The target was ribosomal protein L23a from Boreoeutheria.

Target sequence: MKKIEDNNTLVFIVEVKANKHQIKQAVKKLYDIDVAKVNTLIRPDGEKKAYVRLTPDYDALDVANKIGII

Starting nanobody, numbered sequentially along the chain: QVQLVESGGGLVQTGGSLRLSCAASGRTFSLHLMGWFRQAPGKEREFVSSILLSIGRTFYANSVKGRFTISRDNAKNTVYLQMNSLKAEDTAVYYCAATNLLIAPEDLEETGTYWGQGTQVTVSS

Folding the sequences together gives this model.
């Protein structure tokens, strides 16, 4: 599964009921990184994915390595 | 599916120590966060501790900081809770929980979270 997308963005699987605020808070609490924007979609198989764009002071590839998701 | 099996509960005197284990089996490669909750009789289940499996970052409820230590052995798909300086207030059924979802470390929510059967910890005065 692809964990990094264009535009400084990390990809996570989240609860279907999770709203964008809860997703931002989870990322901050787990990884202590700042989030610029969250977009979500629900796939046909029922999974909800969160596309978490980081603020410009973070690099998504560097963060992904640091937090062990690649 | 993931199965979680807790062990290590028992009876211990105030001031004593106990080590809980939670072994995960099944589709464990996707697990991201594991942790412990506890429920005393007549009380709501409460967060105790959790650990990020990828990097080993740990989280604790204020009531257990300095006394409990969560750790992991990724090769065995097992997390441990070392409980020191036990108090009567720590008496509860301790549940292991695990998830593949991104959630706050204290919010191992019902949907998408796997739970063990629980292990009793009793601290006698």
């Amino acid at each position: 599964m692809k964990k990094i997308e264009d535009n400084n963005t990390l990809v996570f699987i989240v609860e279907v009921k999770a709203n964008k605020h809860q997703i931002k808070q989870a990322v901050k609490k787990l990884y202590d990184i700042d989030v610029a924007k969250v977009n979500t979609l629900i796939r046909p198989d029922g999974e909800k994915k969160a596309y978490v764009r980081l603020t410009p002071d973070y690099d998504a590839l560097d963060v992904a390595n640091k937090i062990g998701i690649i | 599916q993931v199965q979680l099996v807790e062990s290590g509960g028992g009876l211990v005197q105030t001031g004593g120590s106990l080590r809980l284990s939670c072994a995960a089996s099944g589709r464990t490669f996707s697990l991201h966060l594991m942790g412990w909750f506890r429920q005393a009789p007549g009380k709501e289940r409460e967060f105790v501790s959790s650990i990020l499996l990828s990097i080993g970052r740990t989280f604790y409820a204020n009531s257990v900081k300095g006394r409990f230590t969560i750790s992991r052995d990724n090769a065995k798909n097992t997390v441990y809770l070392q409980m020191n300086s036990l108090k009567a207030e720590d008496t509860a059924v301790y549940y292991c929980a695990a998830t593949n979802l991104l959630i706050a470390p204290e919010d191992l929510e019902e949907t998408g979270t796997y739970w063990g059967q629980g292990t009793q910890v009793t601290v006698s005065s």

All structures, and the effect of every swap, came from computational prediction rather than measurement.

The first variant combined L101K and E109N in the binder's CDR3, and the modelled interaction got stronger. Like the leucine before it, K101 lay against target I13, V14 and E15, where a strand runs into a loop. Position 109 had no consistent contact before or after. Adding a positive charge and removing a negative one may have suited the acidic E15, but neither swap was tested alone. This variant became the current lead.

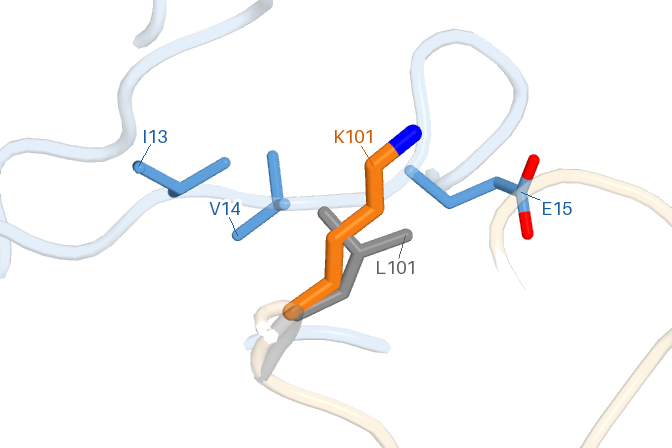
L101K beside target I13, V14 and E15, with the old side chain in gray, the new one in orange and target residues in blue. Throughout, dashed lines are the polar contacts of just the one model drawn; a bond that most other predictions lack is treated as absent in the text.

Next, H32L in CDR1 was predicted to improve binding. Both histidine and leucine only grazed the target's helical residues L30 and Y31, so the contacts did not explain the gain, although a nonpolar side chain may have sat more comfortably beside this hydrophobic patch. The swap was carried forward.

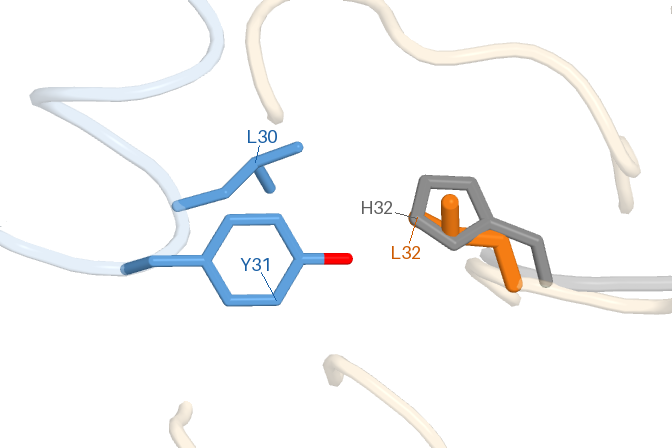
H32L near target L30 and Y31.

The CDR3 swap K101P was computed to be strongly unfavorable. Lysine had contacted target I13, V14 and E15, and in this comparison also formed a salt bridge with E15. Proline kept V14 and E15 but lost I13 and the bridge. Its ring restricts the backbone and removes the amide hydrogen, which may have distorted the loop where it met the target strand. K101 stayed.

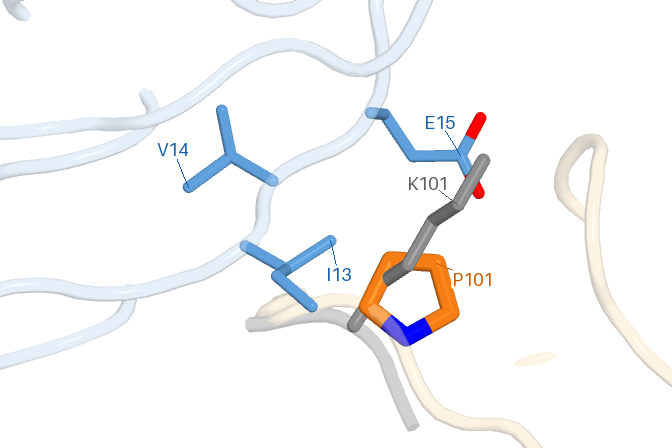
K101P with target I13, V14 and E15.

With L102W, one position along, the modelled interaction got much weaker. Leucine had nestled among target F12, V14, A26, V27 and L30, between strand and helix, while its backbone hydrogen-bonded to that of I13. The tryptophan variant could not be placed reliably on the target. Its double ring was probably too large for the pocket, and it was discarded.

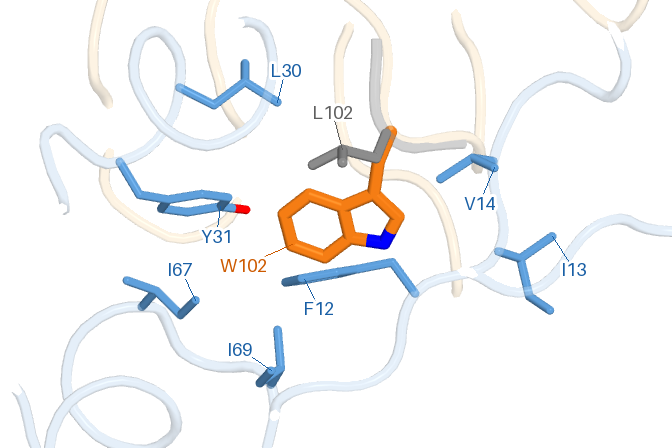
L102W among target F12, I13, V14, L30, Y31, I67 and I69.

Pairing I55M in CDR2 with E110T in CDR3 strengthened the modelled interaction. Isoleucine had rested on target I67, and the longer, flexible methionine reached Y31 as well. At binder position 110, a salt bridge to target K17 gave way to a threonine that lay against E15 and hydrogen-bonded to it. Either broader hydrophobic coverage or a neutral partner for E15 could have been responsible. Both swaps joined the current lead.

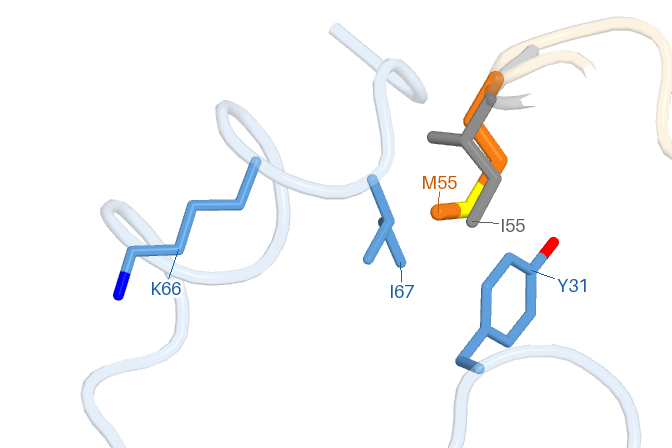
I55M with target Y31, K66 and I67.

R57K in CDR2 left predicted binding about the same. Arginine had donated a hydrogen bond to the backbone of target L30, whereas lysine bonded to the backbone of K29. One long, basic donor apparently served as well as the other at this end of the helix. The current lead kept R57.

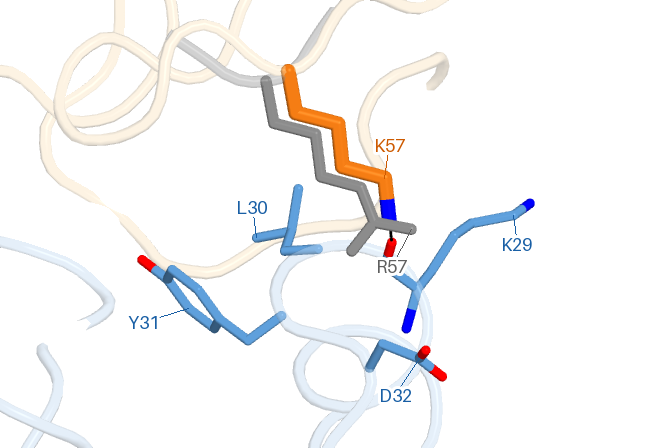
R57K alongside target K29, L30, Y31 and D32.

A variant carrying N100D and A104L in CDR3 was computed to be roughly neutral. Binder position 100 remained peripheral, still brushing target I13 but no longer E47. Alanine 104 had only skimmed target A26 and K29, while leucine settled against Q25 and K29. Elsewhere, binder L102 lost its contact with target L30, and binder E106 lost its salt bridge to K29. The gains and losses may have cancelled, and neither swap was kept.

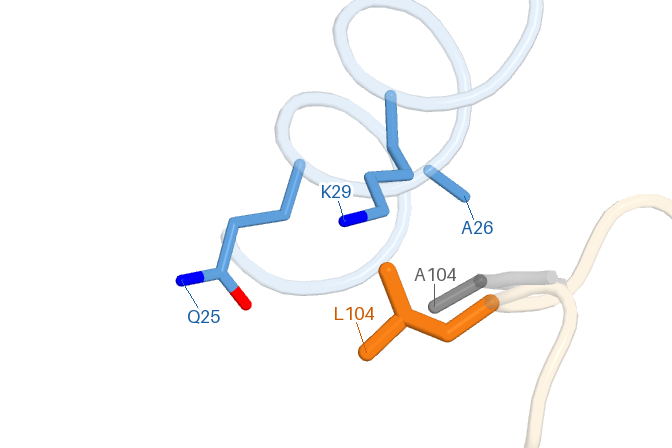
A104L next to target Q25, A26 and K29.

Together, L102Y and T110N were predicted to impair binding severely. No dependable bound arrangement emerged, so nothing could be said about what replaced the leucine's pocket contacts or the threonine's hydrogen bond to target E15. Given the tryptophan result, an oversized aromatic ring at 102 was the likelier cause, though T110N may have contributed. The pair was dropped.

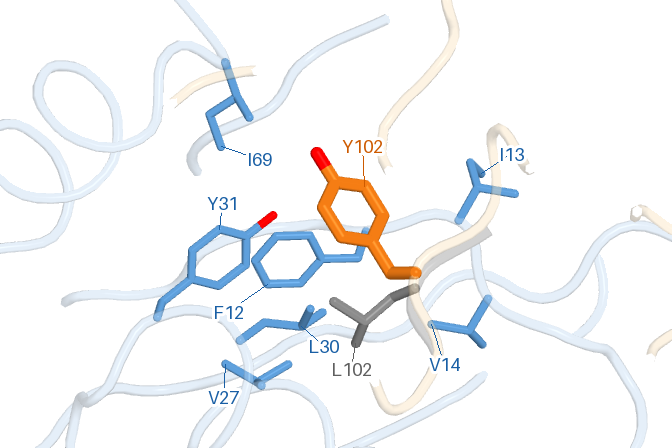
L102Y among target F12, I13, V14, V27, L30, Y31 and I69.

Combining L32A in CDR1 with L52F in CDR2 made the modelled interaction far weaker. In the current lead, binder L52 pressed against target L30 and Y31, with L32 at the fringe of the same patch. The variant's position on the target was too uncertain to assign contacts. Phenylalanine may have crowded the helix, alanine may have removed support between the binder's loops, or both. The two leucines were retained.

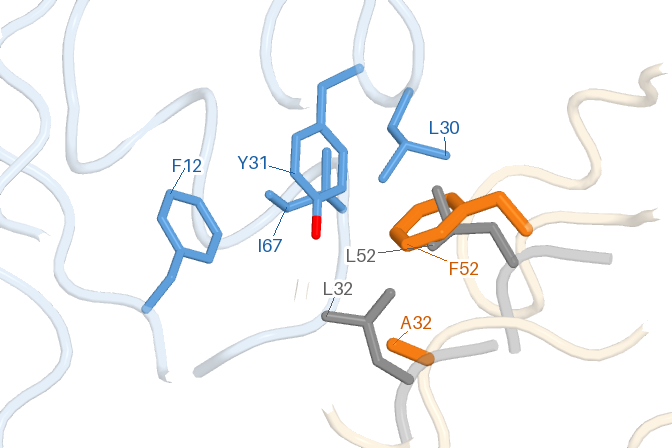
L52F and L32A with target F12, L30, Y31 and I67.

K101Y made no appreciable difference to predicted binding. Tyrosine covered target I13, V14 and E15 just as lysine had. This suggested that a positive charge was not essential here, and that the site accepted quite different side chains provided that, unlike proline, they left the backbone unconstrained. Lysine remained in the current lead.

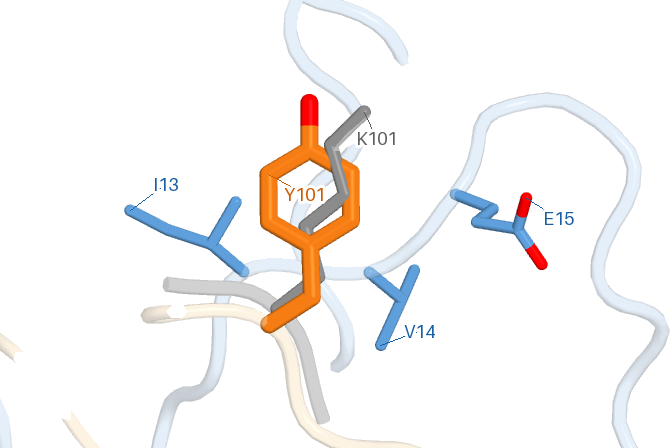
K101Y against target I13, V14 and E15.

Further along CDR3, P105L was computed to be highly unfavorable. Proline had sat against target K29 and L30, but leucine contacted only L30. Binder T110 also lost both its hydrogen bond and its packing with target E15. This distant effect suggested that the rigid proline helped shape the loop as well as touching the helix, and the swap was not adopted.

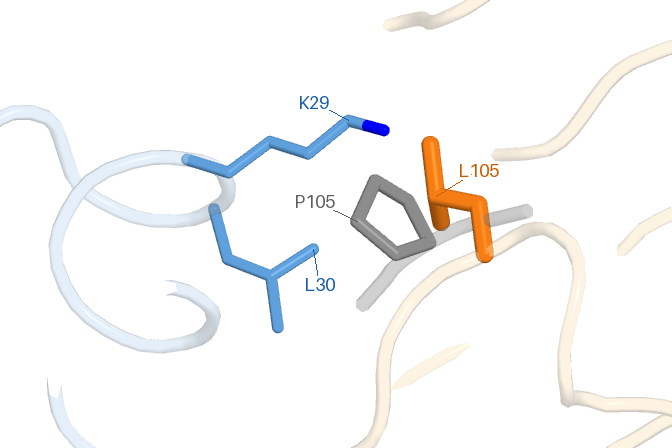
P105L beside target K29 and L30.

The modelled interaction held steady when M55L and R57K were introduced together. Leucine preserved methionine's contacts with target Y31 and I67. Lysine again moved the backbone hydrogen bond from target L30 to K29, this time adding a salt bridge to target D32 without any net benefit. Since R57K alone had been neutral, leucine seemed an adequate substitute at 55. The current lead was unchanged.

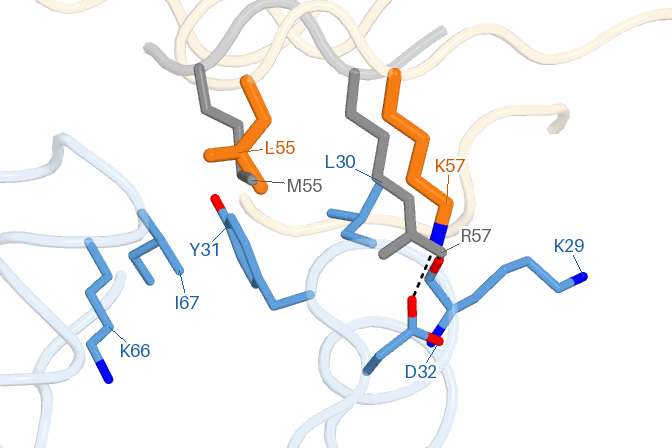
R57K and M55L with target K29, L30, Y31, D32, K66 and I67.

For L32Y with L102I, the prediction was a large loss of binding. Tyrosine 32 made only glancing contact with target K3, Y31 and I69, where leucine had grazed L30 and Y31. Isoleucine 102 kept the backbone hydrogen bond to target I13 and the contacts with F12 and L30, and gained Y31, but lost V14, A26 and V27. Binder T110 also came away from target E15. Isoleucine branches closer to the backbone than leucine and may have filled the pocket poorly, although its effect could not be separated from the tyrosine's. Neither swap went forward.

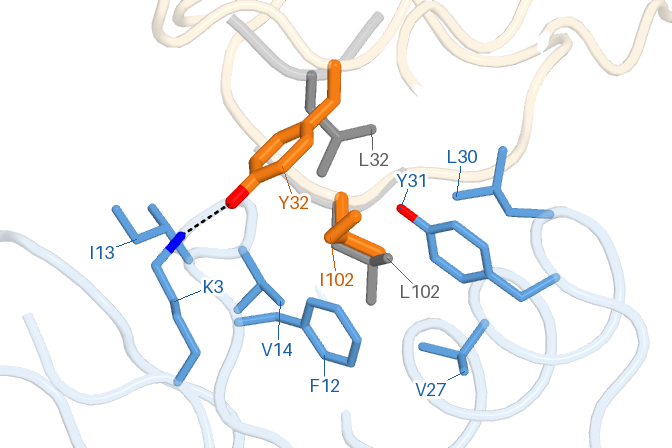
L102I and L32Y with target K3, F12, I13, V14, V27, L30 and Y31.

On its own, L52M in CDR2 was predicted to impair binding. Methionine touched the same target residues as leucine, L30 and Y31, so the contacts offered no explanation. The branched leucine perhaps fitted more snugly, or gave up less freedom on binding. L52 stayed.

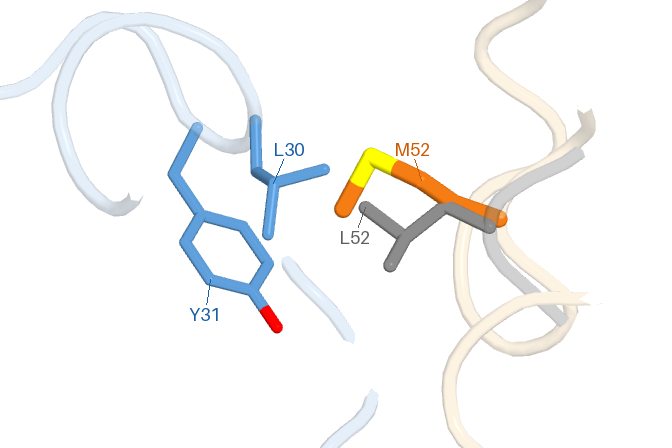
L52M against target L30 and Y31.

Removing a CDR3 side chain through I103G left the modelled interaction essentially unchanged. Isoleucine had been only loosely in contact with target E15, A26 and L30, and glycine still brushed the latter two. Target E15 lost its packing with binder K101 and its hydrogen bond with T110, but gained a backbone hydrogen bond involving binder T111. The isoleucine thus appeared dispensable, with the loop finding another way to hold E15. The swap was not retained.

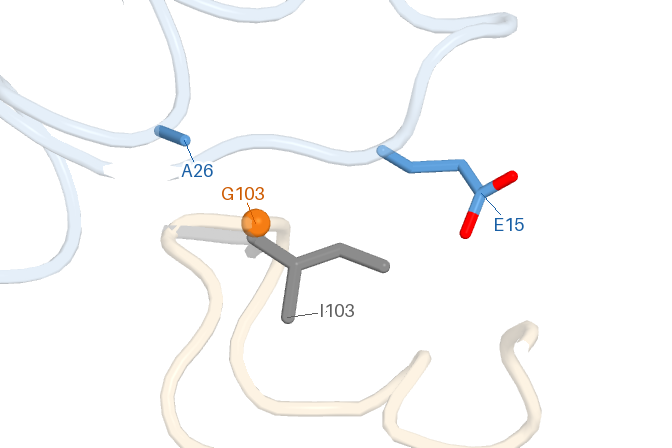
I103G near target E15 and A26.

The combination of S54Q in CDR2 and P105Y in CDR3 was computed to be unfavorable. Glutamine stayed against target G68 but lacked serine's hydrogen bond to the backbone of I67. Tyrosine kept proline's contact with target K29 but not L30. A new backbone hydrogen bond between binder T111 and target E15 evidently did not compensate. Either swap could have caused the decline, and both were set aside.

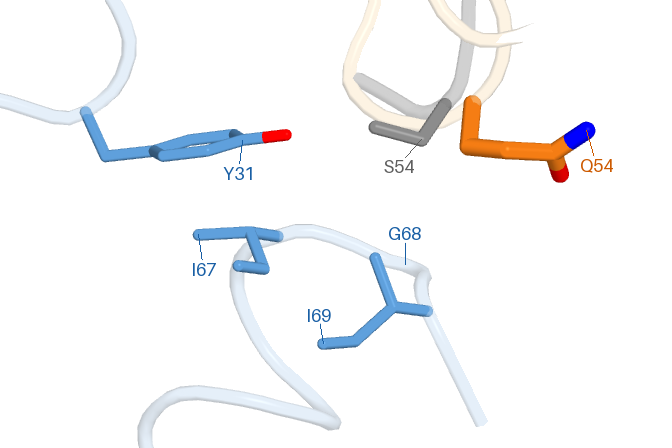
S54Q with target Y31, I67, G68 and I69.

The best design overall was the lead established by the fifth variant, carrying H32L, I55M, L101K, E109N and E110T. It was predicted to bind far better than the starting nanobody, and its interface was modelled with confidence.

Final sequence: QVQLVESGGGLVQTGGSLRLSCAASGRTFSLLLMGWFRQAPGKEREFVSSILLSMGRTFYANSVKGRFTISRDNAKNTVYLQMNSLKAEDTAVYYCAATNKLIAPEDLNTTGTYWGQGTQVTVSS

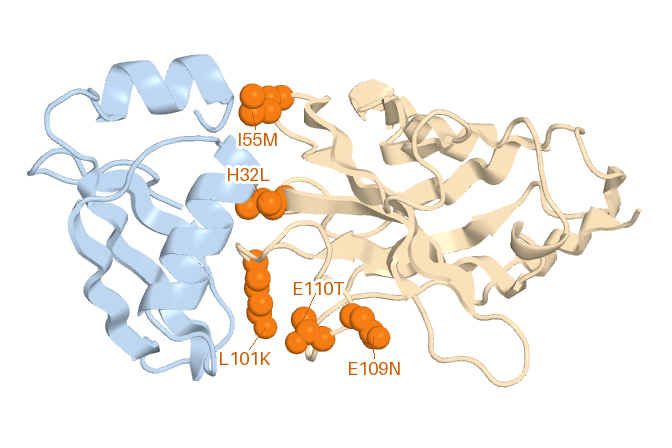
The whole final complex, with the target in pale blue, the binder in pale orange and side chains that differ from the start as orange spheres.

Taken together, the predictions favored a binder that placed leucine 102 in the hydrophobic pocket formed by target F12, V14, A26, V27 and L30, with its backbone paired to I13. Around that anchor, binder L33, L52, F59 and P105 gathered on target L30, with L52 also covering Y31. Leucine was preferred to methionine at binder position 52 and to histidine at 32, while methionine, or apparently leucine, at 55 spanned target Y31 and I67.

At the polar rim, the favored design used S54 and R57 for hydrogen bonds to the target backbone, E106 for a salt bridge to target K29, and the neutral T110 to engage target E15. There was room for variety in the binder, since lysine at 57, tyrosine at 101 and glycine at 103 were each tolerated. The predictions argued against introducing proline at 101, replacing it at 105, or putting tryptophan at 102. Tyrosine or isoleucine at 102, phenylalanine at 52 and glutamine at 54 also looked risky, though each was seen only alongside another swap. In the models, this target rewarded closely fitting aliphatic side chains and, it seemed, a preserved CDR3 shape more than added bulk.